# A minibinder against a helical face of a HEPN domain-containing protein

A phenylalanine projects from a target helix in the middle of this site, with hydrophobic side chains on one side and a pair of glutamates on the other. The target is a HEPN domain-containing protein from Candidatus Desantisbacteria, and the binder is a helical miniprotein of 63 residues. All structures and outcomes here come from computation, not from experiment.

Target sequence: MAKKYNSKDLIKYTVAQMKRRRYATAHAFWVFAFENFLEEAYKKVTGSEPDPNLTNREITDLLGRRGYNWRQLKNLNWKRNQIIHNAFINEDESGEFSRLTEELGYVIFNDKKSLKERKEEIDTELALE

Starting binder: MTKSDAALHELIRRVLARGGGSVSEEVVRVYRDALKEVLSPESLERIASGKITLSELVRLLLQ

The two are predicted to dock like this:
């Protein structure tokens, strides 16, 4: 049976690329993990794939009306835009990208689970790398 | 530019633009080149053969 690949796998790959100091690739995986999460969440609450013309703002507004933390998603989208602006930076001097990666991982893994449960799973999976 | 390069470039441009604001071609090239380093030759052929969605690209990146 083919394995379903999703935002959880993308965030794990983001961490792997950071460990290898490949920050441009890690930034790309982070952005795609966030975009894929929005699409997965949209499909979960509406039953359909989002129209290709929908903006991230429109998707996050809808998700907020359906019980997602709207402010958190908007902030992540704003940080995503900052990551894109910093695409040429090949380091994480301030630790900000590492913190954003942990935050996105918690959002992805805690979609309908407690934060504690998701943190424990993430820590375990990262250790197995 | 190969067919896979053009298809990947266009998909990346569209995805990056979803967050609002403009996206420079140089940024799109950086992301394209980074992703090409992790995509298999088979995946690049699949990308070259037709339009792909973000979900399809994600699947190819993770196989």
């Amino acid at each position: 049976m083919a394995k379903k690949y999703n935002s959880k796998d993308l965030i794990k790959y983001t961490v792997a690329q950071m460990k290898r100091r490949r920050y441009a690739t890690a930034h790309a995986f982070w952005v795609f993990a966030f975009e894929n999460f929005l699409e997965e969440a949209y499909k979960k609450v509406t039953g359909s794939e989002p129209d290709p013309n929908l903006t991230n703002r429109e998707i996050t507004d809808l998700l907020g009306r359906r019980g997602y933390n709207w402010r958190q998603l908007k902030n992540l989208n704003w940080k995503r835009n900052q990551i894109i602006h910093n695409a040429f930076i090949n380091e994480d001097e301030s630790g900000e990208f590492s913190r954003l990666t942990e935050e996105l991982g918690y959002v992805i893994f805690n979609d309908k689970k407690s934060l504690k449960e998701r943190k424990e799973e993430i820590d375990t999976e990262l250790a197995l790398e | 530019m190969t067919k896979s390069d053009a298809a990947l470039h266009e998909l990346i441009r569209r995805v990056l633009a979803r967050g609002g604001g403009s996206v420079s071609e140089e940024v799109v090239r950086v992301y394209r080149d980074a992703l090409k380093e992790v995509l298999s030759p088979e995946s690049l052929e699949r990308i070259a053969s037709g339009k792909i969605t973000l979900s399809e690209l994600v699947r190819l990146l993770l196989q």

Each trial makes one or more swaps in the current lead, the best design so far, and is compared with it. Swaps are carried forward only where stated.

## The central phenylalanine and its flanks

Trial 1 swaps L to Y at position 35, in binder helix 2, where leucine rests against target A28, F29 and the central phenylalanine, F32. The result is a large predicted loss. The variant cannot be placed reliably on the target, perhaps because this hydrophobic space has no room for a ring and a hydroxyl.

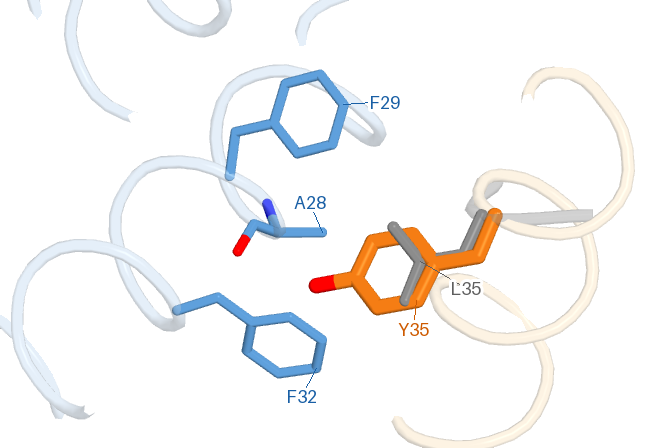
L to Y at position 35, overlaid on the earlier pose near target A28, F29 and F32, with the old side chain gray, the new one orange and target residues blue. Here and below, any dashes link polar atoms that lie close in one sampled model; the description keeps to bonds found in a majority of the models.

Trial 2 combines V to N at position 27, L to Y at position 54 and L to A at position 61. Binder V27 touches target I84 and F88, while in helix 4, L54 meets target F32 and E35 and L61 meets F29 and F32. The variant comes out far behind in the prediction. Its placement is uncertain, and although each swap alters a hydrophobic contact, none can be blamed alone.

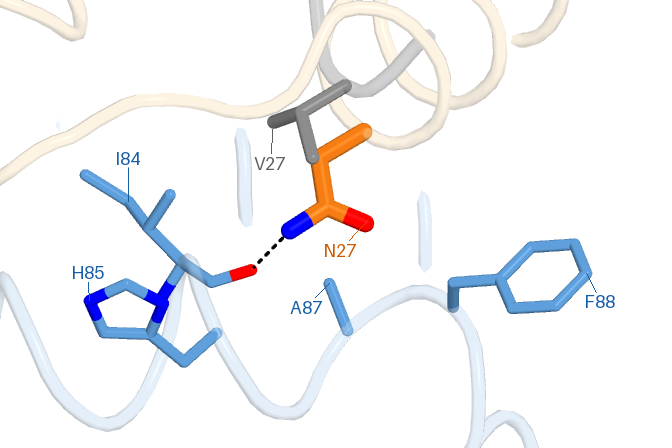
V to N at position 27, near target I84, A87 and F88.

Trial 3 makes R to K at position 18, Y to K at position 31 and L to N at position 62. Binder R18, in helix 1, forms salt bridges with target E35 and E39. Binder Y31 lies against target H27, A28, V31 and A87, and L62 against Y5, D9 and Y13. The set is predicted to diminish binding sharply. No dependable complex emerges. Lysine keeps the charge at 18, but the other swaps put polar groups where there was packing, so the causes cannot be separated.

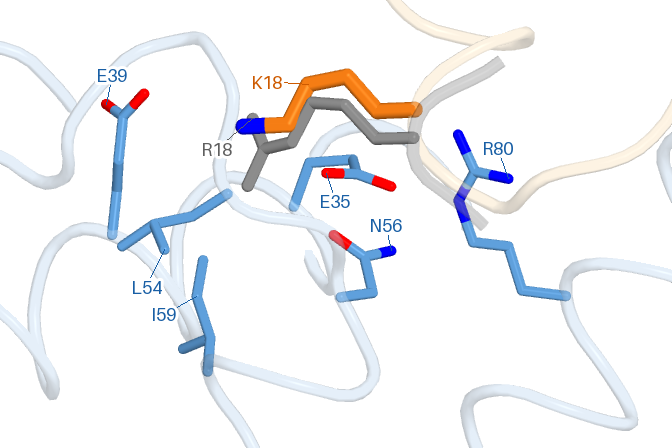
R to K at position 18, near target E35, E39 and N56.

## The end of helix 1 and the following loop

Trial 4 swaps G to S at position 21, a binder loop residue with no consistent target contact. A large predicted gain follows, and this becomes the current lead. The serine leans on target N81 and hydrogen-bonds to H85, while binder L54 picks up target E39. A small hydroxyl side chain probably anchors a flexible loop to this polar edge.

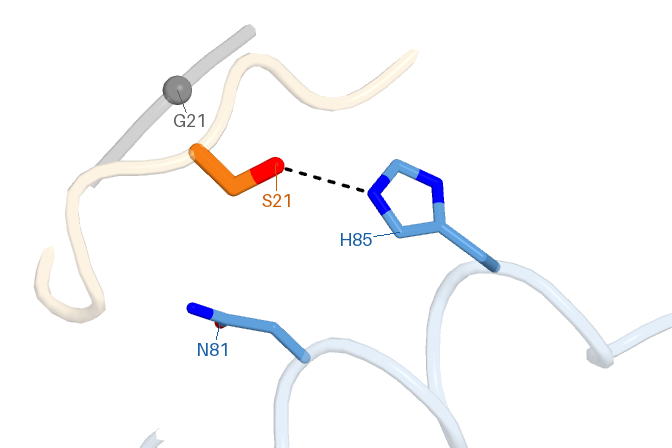
G to S at position 21, beside target N81 and H85.

Trial 5 swaps G to L at position 19, in helix 1, where the glycine backbone hydrogen-bonds to target N77 and N81. Predicted binding falls steeply. The leucine touches target R80, but the glycine's bonds disappear, as do the backbone bonds from binder V15 and L16 to R80. The added side chain seems to hold the helix end away from its partners.

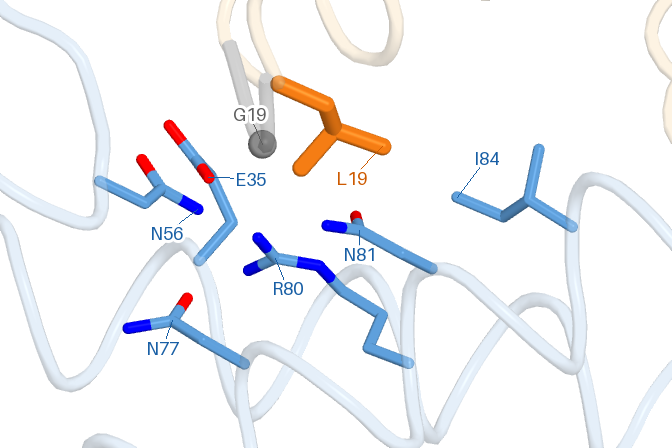
G to L at position 19, near target N77, R80 and N81.

Trial 6 pairs V to A at position 23 with L to E at position 54. Binder V23, in the loop, only grazes target I84, whereas L54 lies against target F32, E35 and E39. The pair brings a large predicted loss. The alanine has no lasting contact, and the glutamate still meets F32 but sits close to the like charge of E35. Repulsion is a plausible cause, though that swap is not tested alone.

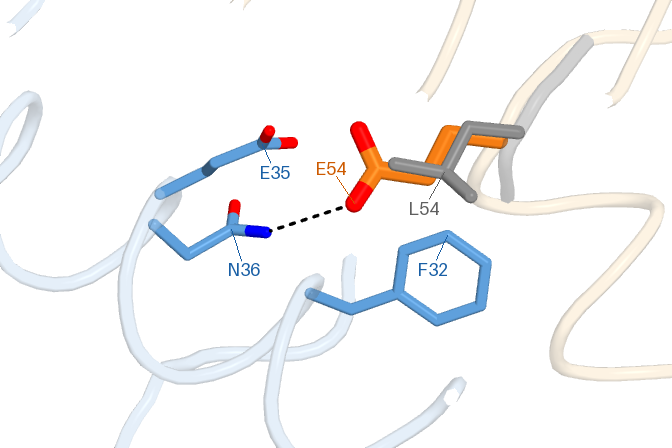
L to E at position 54, with the old binder overlaid on the new pose, near target F32, E35 and N36.

## Helices 1 and 4 along the target face

Trial 7 makes V to I at position 15, S to Q at position 55 and V to I at position 58. Binder V15 touches target F32 and E35 and bonds through its backbone to R80. Binder S55 has no regular partner, and V58 meets target N6, L10 and N36. The variant comes out ahead in the prediction and becomes the current lead. Binder I15 keeps F32 and R80, I58 keeps L10 and N36, and both Q55 and the L62 backbone now hydrogen-bond to target Y5. Longer reach and slightly fuller packing may both help, but the credit is shared.

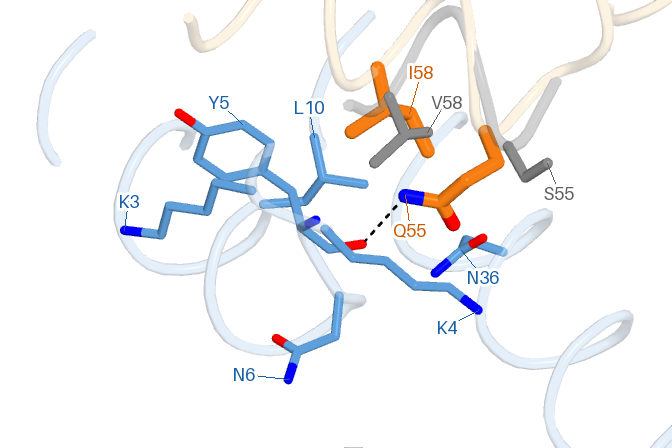
V to I at position 58 and S to Q at position 55, near target Y5, L10 and N36.

Trial 8 repeats G to L at position 19 in this new background, where the glycine still bonds to target N77 and N81. The swap is again predicted to diminish binding greatly. This time the binder finds no settled position, which reinforces the inference that the helix end needs a very close approach.

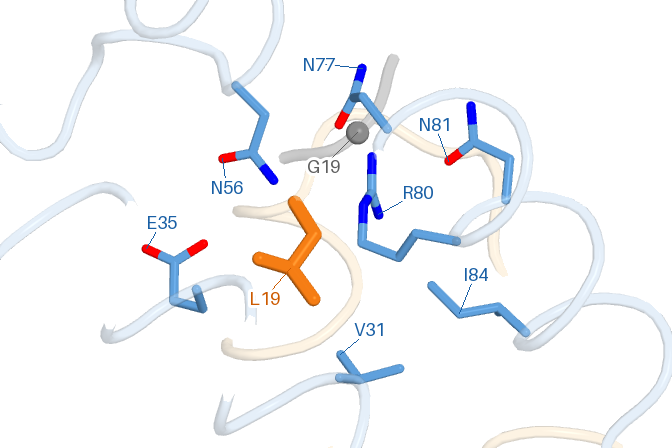
G to L at position 19, near target N56, N77, R80 and N81.

Trial 9 swaps I to F at position 58, where isoleucine contacts target L10 and N36. The variant falls far behind in the prediction. The ring keeps those partners and reaches target F32, but binder L54 loses F32, E35 and N36. The position accommodates valine and isoleucine, whereas phenylalanine apparently crowds out its neighbour.

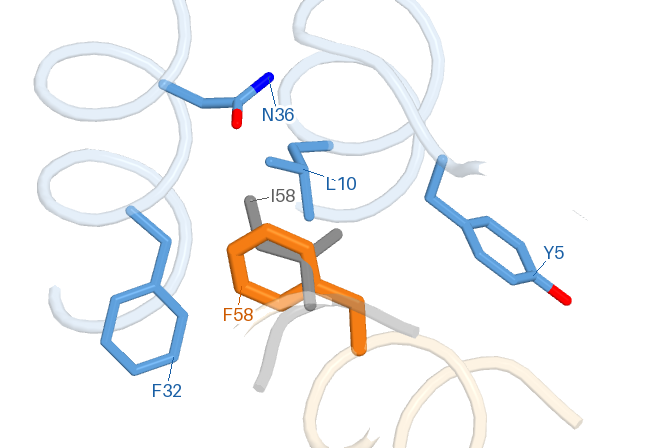
I to F at position 58, among target L10, F32 and N36.

Trial 10 combines Q to T at position 55 with L to V at position 57. Binder Q55 bonds to the backbone of target Y5, and L57 touches target F32. The predicted loss is large. The threonine bonds to target N36 instead, and the valine loses steady contact. Both replacements are shorter, and either may fail to span the gap to the original partner.

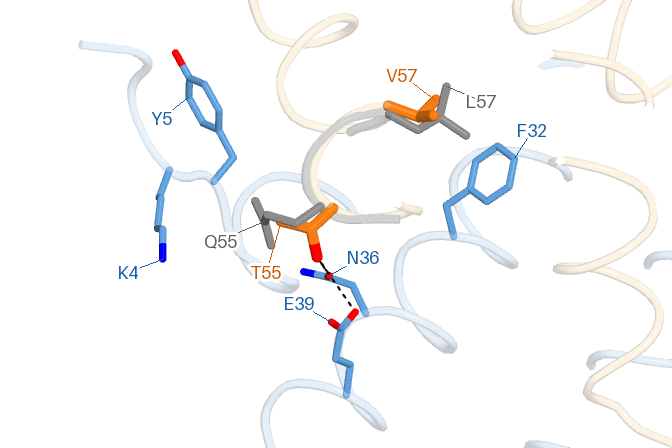
Q to T at position 55 and L to V at position 57, near target Y5, F32 and N36.

Trial 11 swaps L to Y at position 61, where leucine sits against target F29 and F32. This is predicted to diminish binding substantially. The tyrosine keeps F29 and both touches and hydrogen-bonds to target Y13, but it gives up F32. The new bond apparently does not repay the lost central packing.

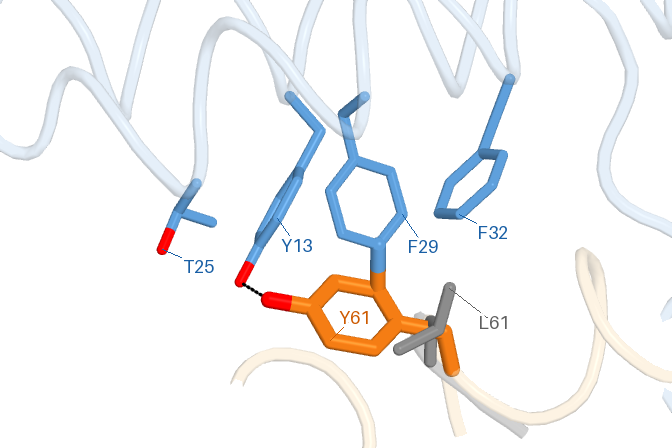
L to Y at position 61, among target Y13, F29 and F32.

Trial 12 makes L to A at position 16 and Q to N at position 55. Binder L16 rests on target I84 and bonds through its backbone to R80, while Q55 reaches the target Y5 backbone. The variant trails far behind in the prediction. No reliable complex is modelled, so lost packing and shortened reach remain only possible explanations.

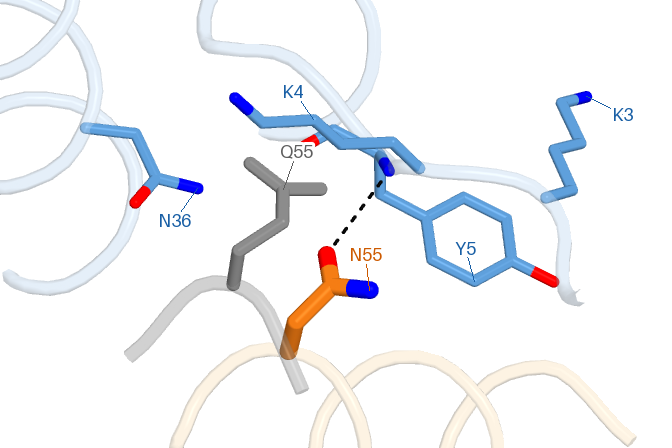
Q to N at position 55, near target K4, Y5 and N36.

## The hydrophobic patch and the target's N-terminal loop

Trial 13 swaps L to V at position 35, where leucine now contacts target A28 and F32. A large predicted loss results. The valine retains only F32, and binder L62 loses target F29. Together with the earlier tyrosine, this suggests a space closely matched to leucine.

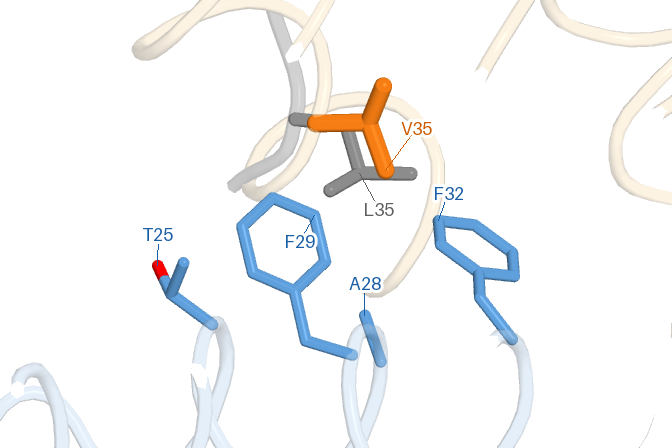
L to V at position 35, near target A28, F29 and F32.

Trial 14 pairs S to R at position 22 with R to D at position 59. Binder S22, in the loop, just brushes target H85, and R59, in helix 4, touches target Y5. The pair is predicted to boost binding and is carried forward as the current lead. The new arginine remains marginal at H85, while the aspartate contacts target K4 and Y5 and hydrogen-bonds to the Y5 backbone. An acid should suit this lysine-bearing loop better than arginine does, although neither swap is isolated.

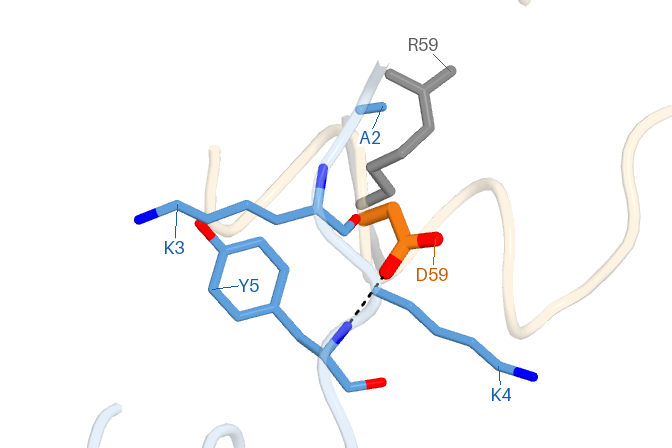
R to D at position 59, beside target K3, K4 and Y5.

Trial 15 makes R to E at position 18, Q to P at position 55 and L to I at position 62. Binder R18 pairs with target E35 and E39, and Q55 engages target K4 and Y5. Binder L62 lies among target Y5, D9, L10, Y13 and F29. Predicted binding drops heavily. The binder's position is unresolved. Charge reversal, a proline in a helix and altered branching could each contribute.

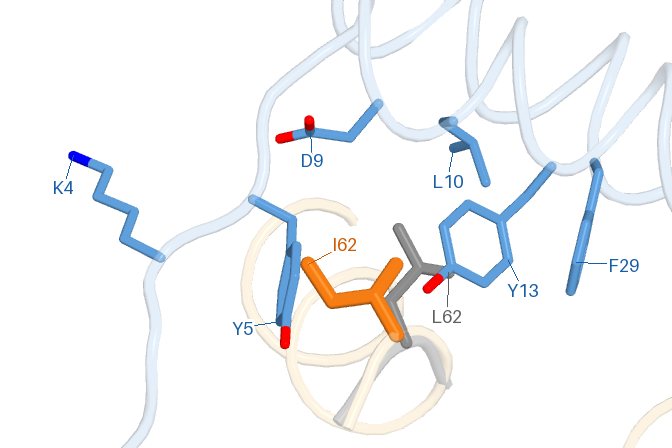
L to I at position 62, overlaid on the earlier pose near target Y5, L10, Y13 and F29.

## Helix 2 and the neighbouring acidic pair

Trial 16 combines R to N at position 22 with Y to I at position 31. Binder R22 skims target H85, and Y31 contacts target H27, A28 and A87. The variant comes out far behind in the prediction. The asparagine makes a backbone hydrogen bond with H85, and the isoleucine meets target A28 and I89. Binder R18 loses its backbone bond to target N56, and G19 loses N77 and N81, suggesting that the binder has shifted.

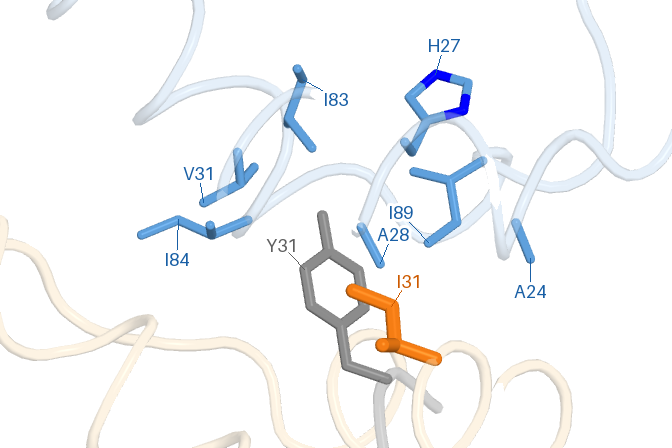
Y to I at position 31, near target H27, A28 and I89.

Trial 17 swaps V to T at position 27, where valine touches target I84, A87 and F88. Predicted binding is essentially unchanged, and the current lead stays. The similarly shaped threonine keeps I84 and hydrogen-bonds to its backbone, which may offset the loss of A87 and F88.

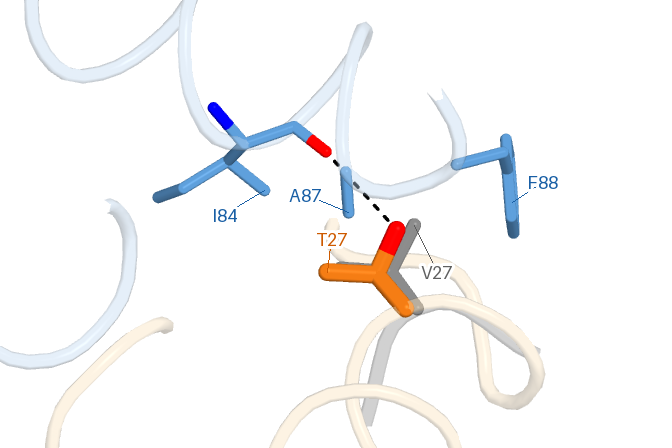
V to T at position 27, beside target I84, A87 and F88.

Trial 18 swaps Y to M at position 31, alone, again replacing the ring that meets target H27, A28 and A87. The predicted loss is large. Methionine keeps H27 and A28 but not A87, and binder R18 and G19 lose the same backbone bonds as in trial 16. The broad, rigid ring may therefore help set the position of helix 1 as well as filling its own site.

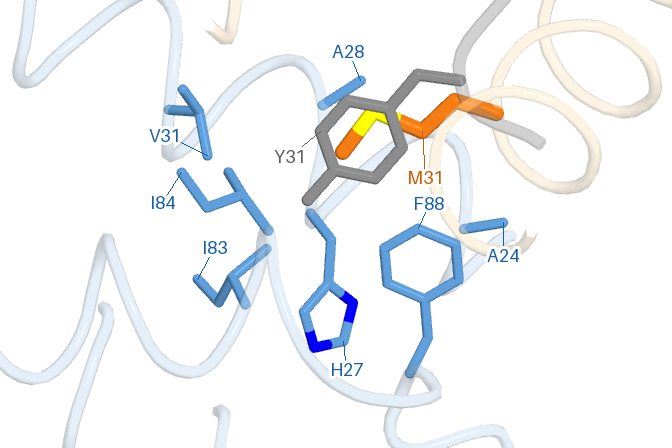
Y to M at position 31, near target H27, A28 and V31.

Trial 19 swaps R to Y at position 18, where arginine bridges target E35 and E39 and its backbone bonds to that of N56. The swap is predicted to diminish binding severely. The complex is too uncertain to show new contacts, but a neutral ring cannot form salt bridges, which is the likely cost.

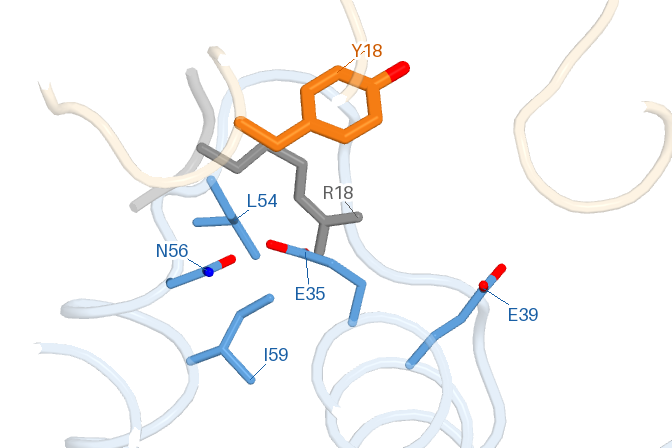
R to Y at position 18, near target E35, E39 and N56.

## The whole interface

The best design overall is the lead from trial 14. It differs from the start by I15, S21, R22, Q55, I58 and D59, comes out far ahead of it in the prediction, and has a confidently modelled interface.

Final binder: MTKSDAALHELIRRILARGGSRVSEEVVRVYRDALKEVLSPESLERIASGKITLQELIDLLLQ

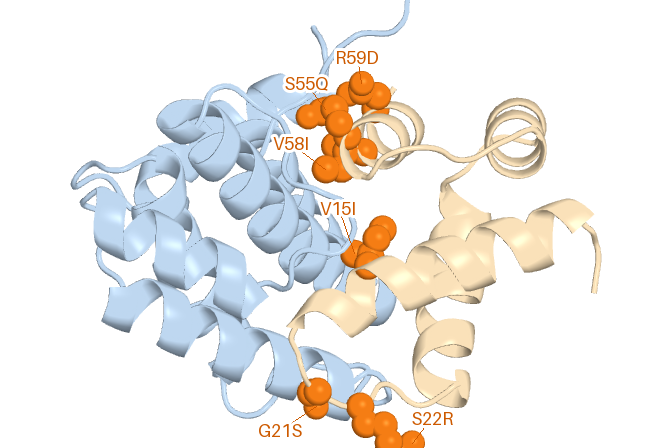
The final complex, with the target pale blue, the binder pale orange and side chains that differ from the start as orange spheres.

The predictions favor closely fitted aliphatic side chains around target F32 and its neighbours: leucine at binder positions 35, 54, 57, 61 and 62, and isoleucine at 15 and 58. Single swaps argue against aromatic rings at 35, 58 and 61 and against shortening 35. Binder position 31 does best with tyrosine, while 27 accepts valine or threonine.

Around this core, they favor arginine at binder position 18 for target E35 and E39, glycine at 19 for a close backbone approach to N77 and N81, and serine at 21 for H85. Glutamine at 55 and aspartate at 59 appear to suit the target's K4 and Y5, though both arrive with other swaps. The models discourage bulk at 19 and, less certainly, acidic side chains facing the target's glutamates.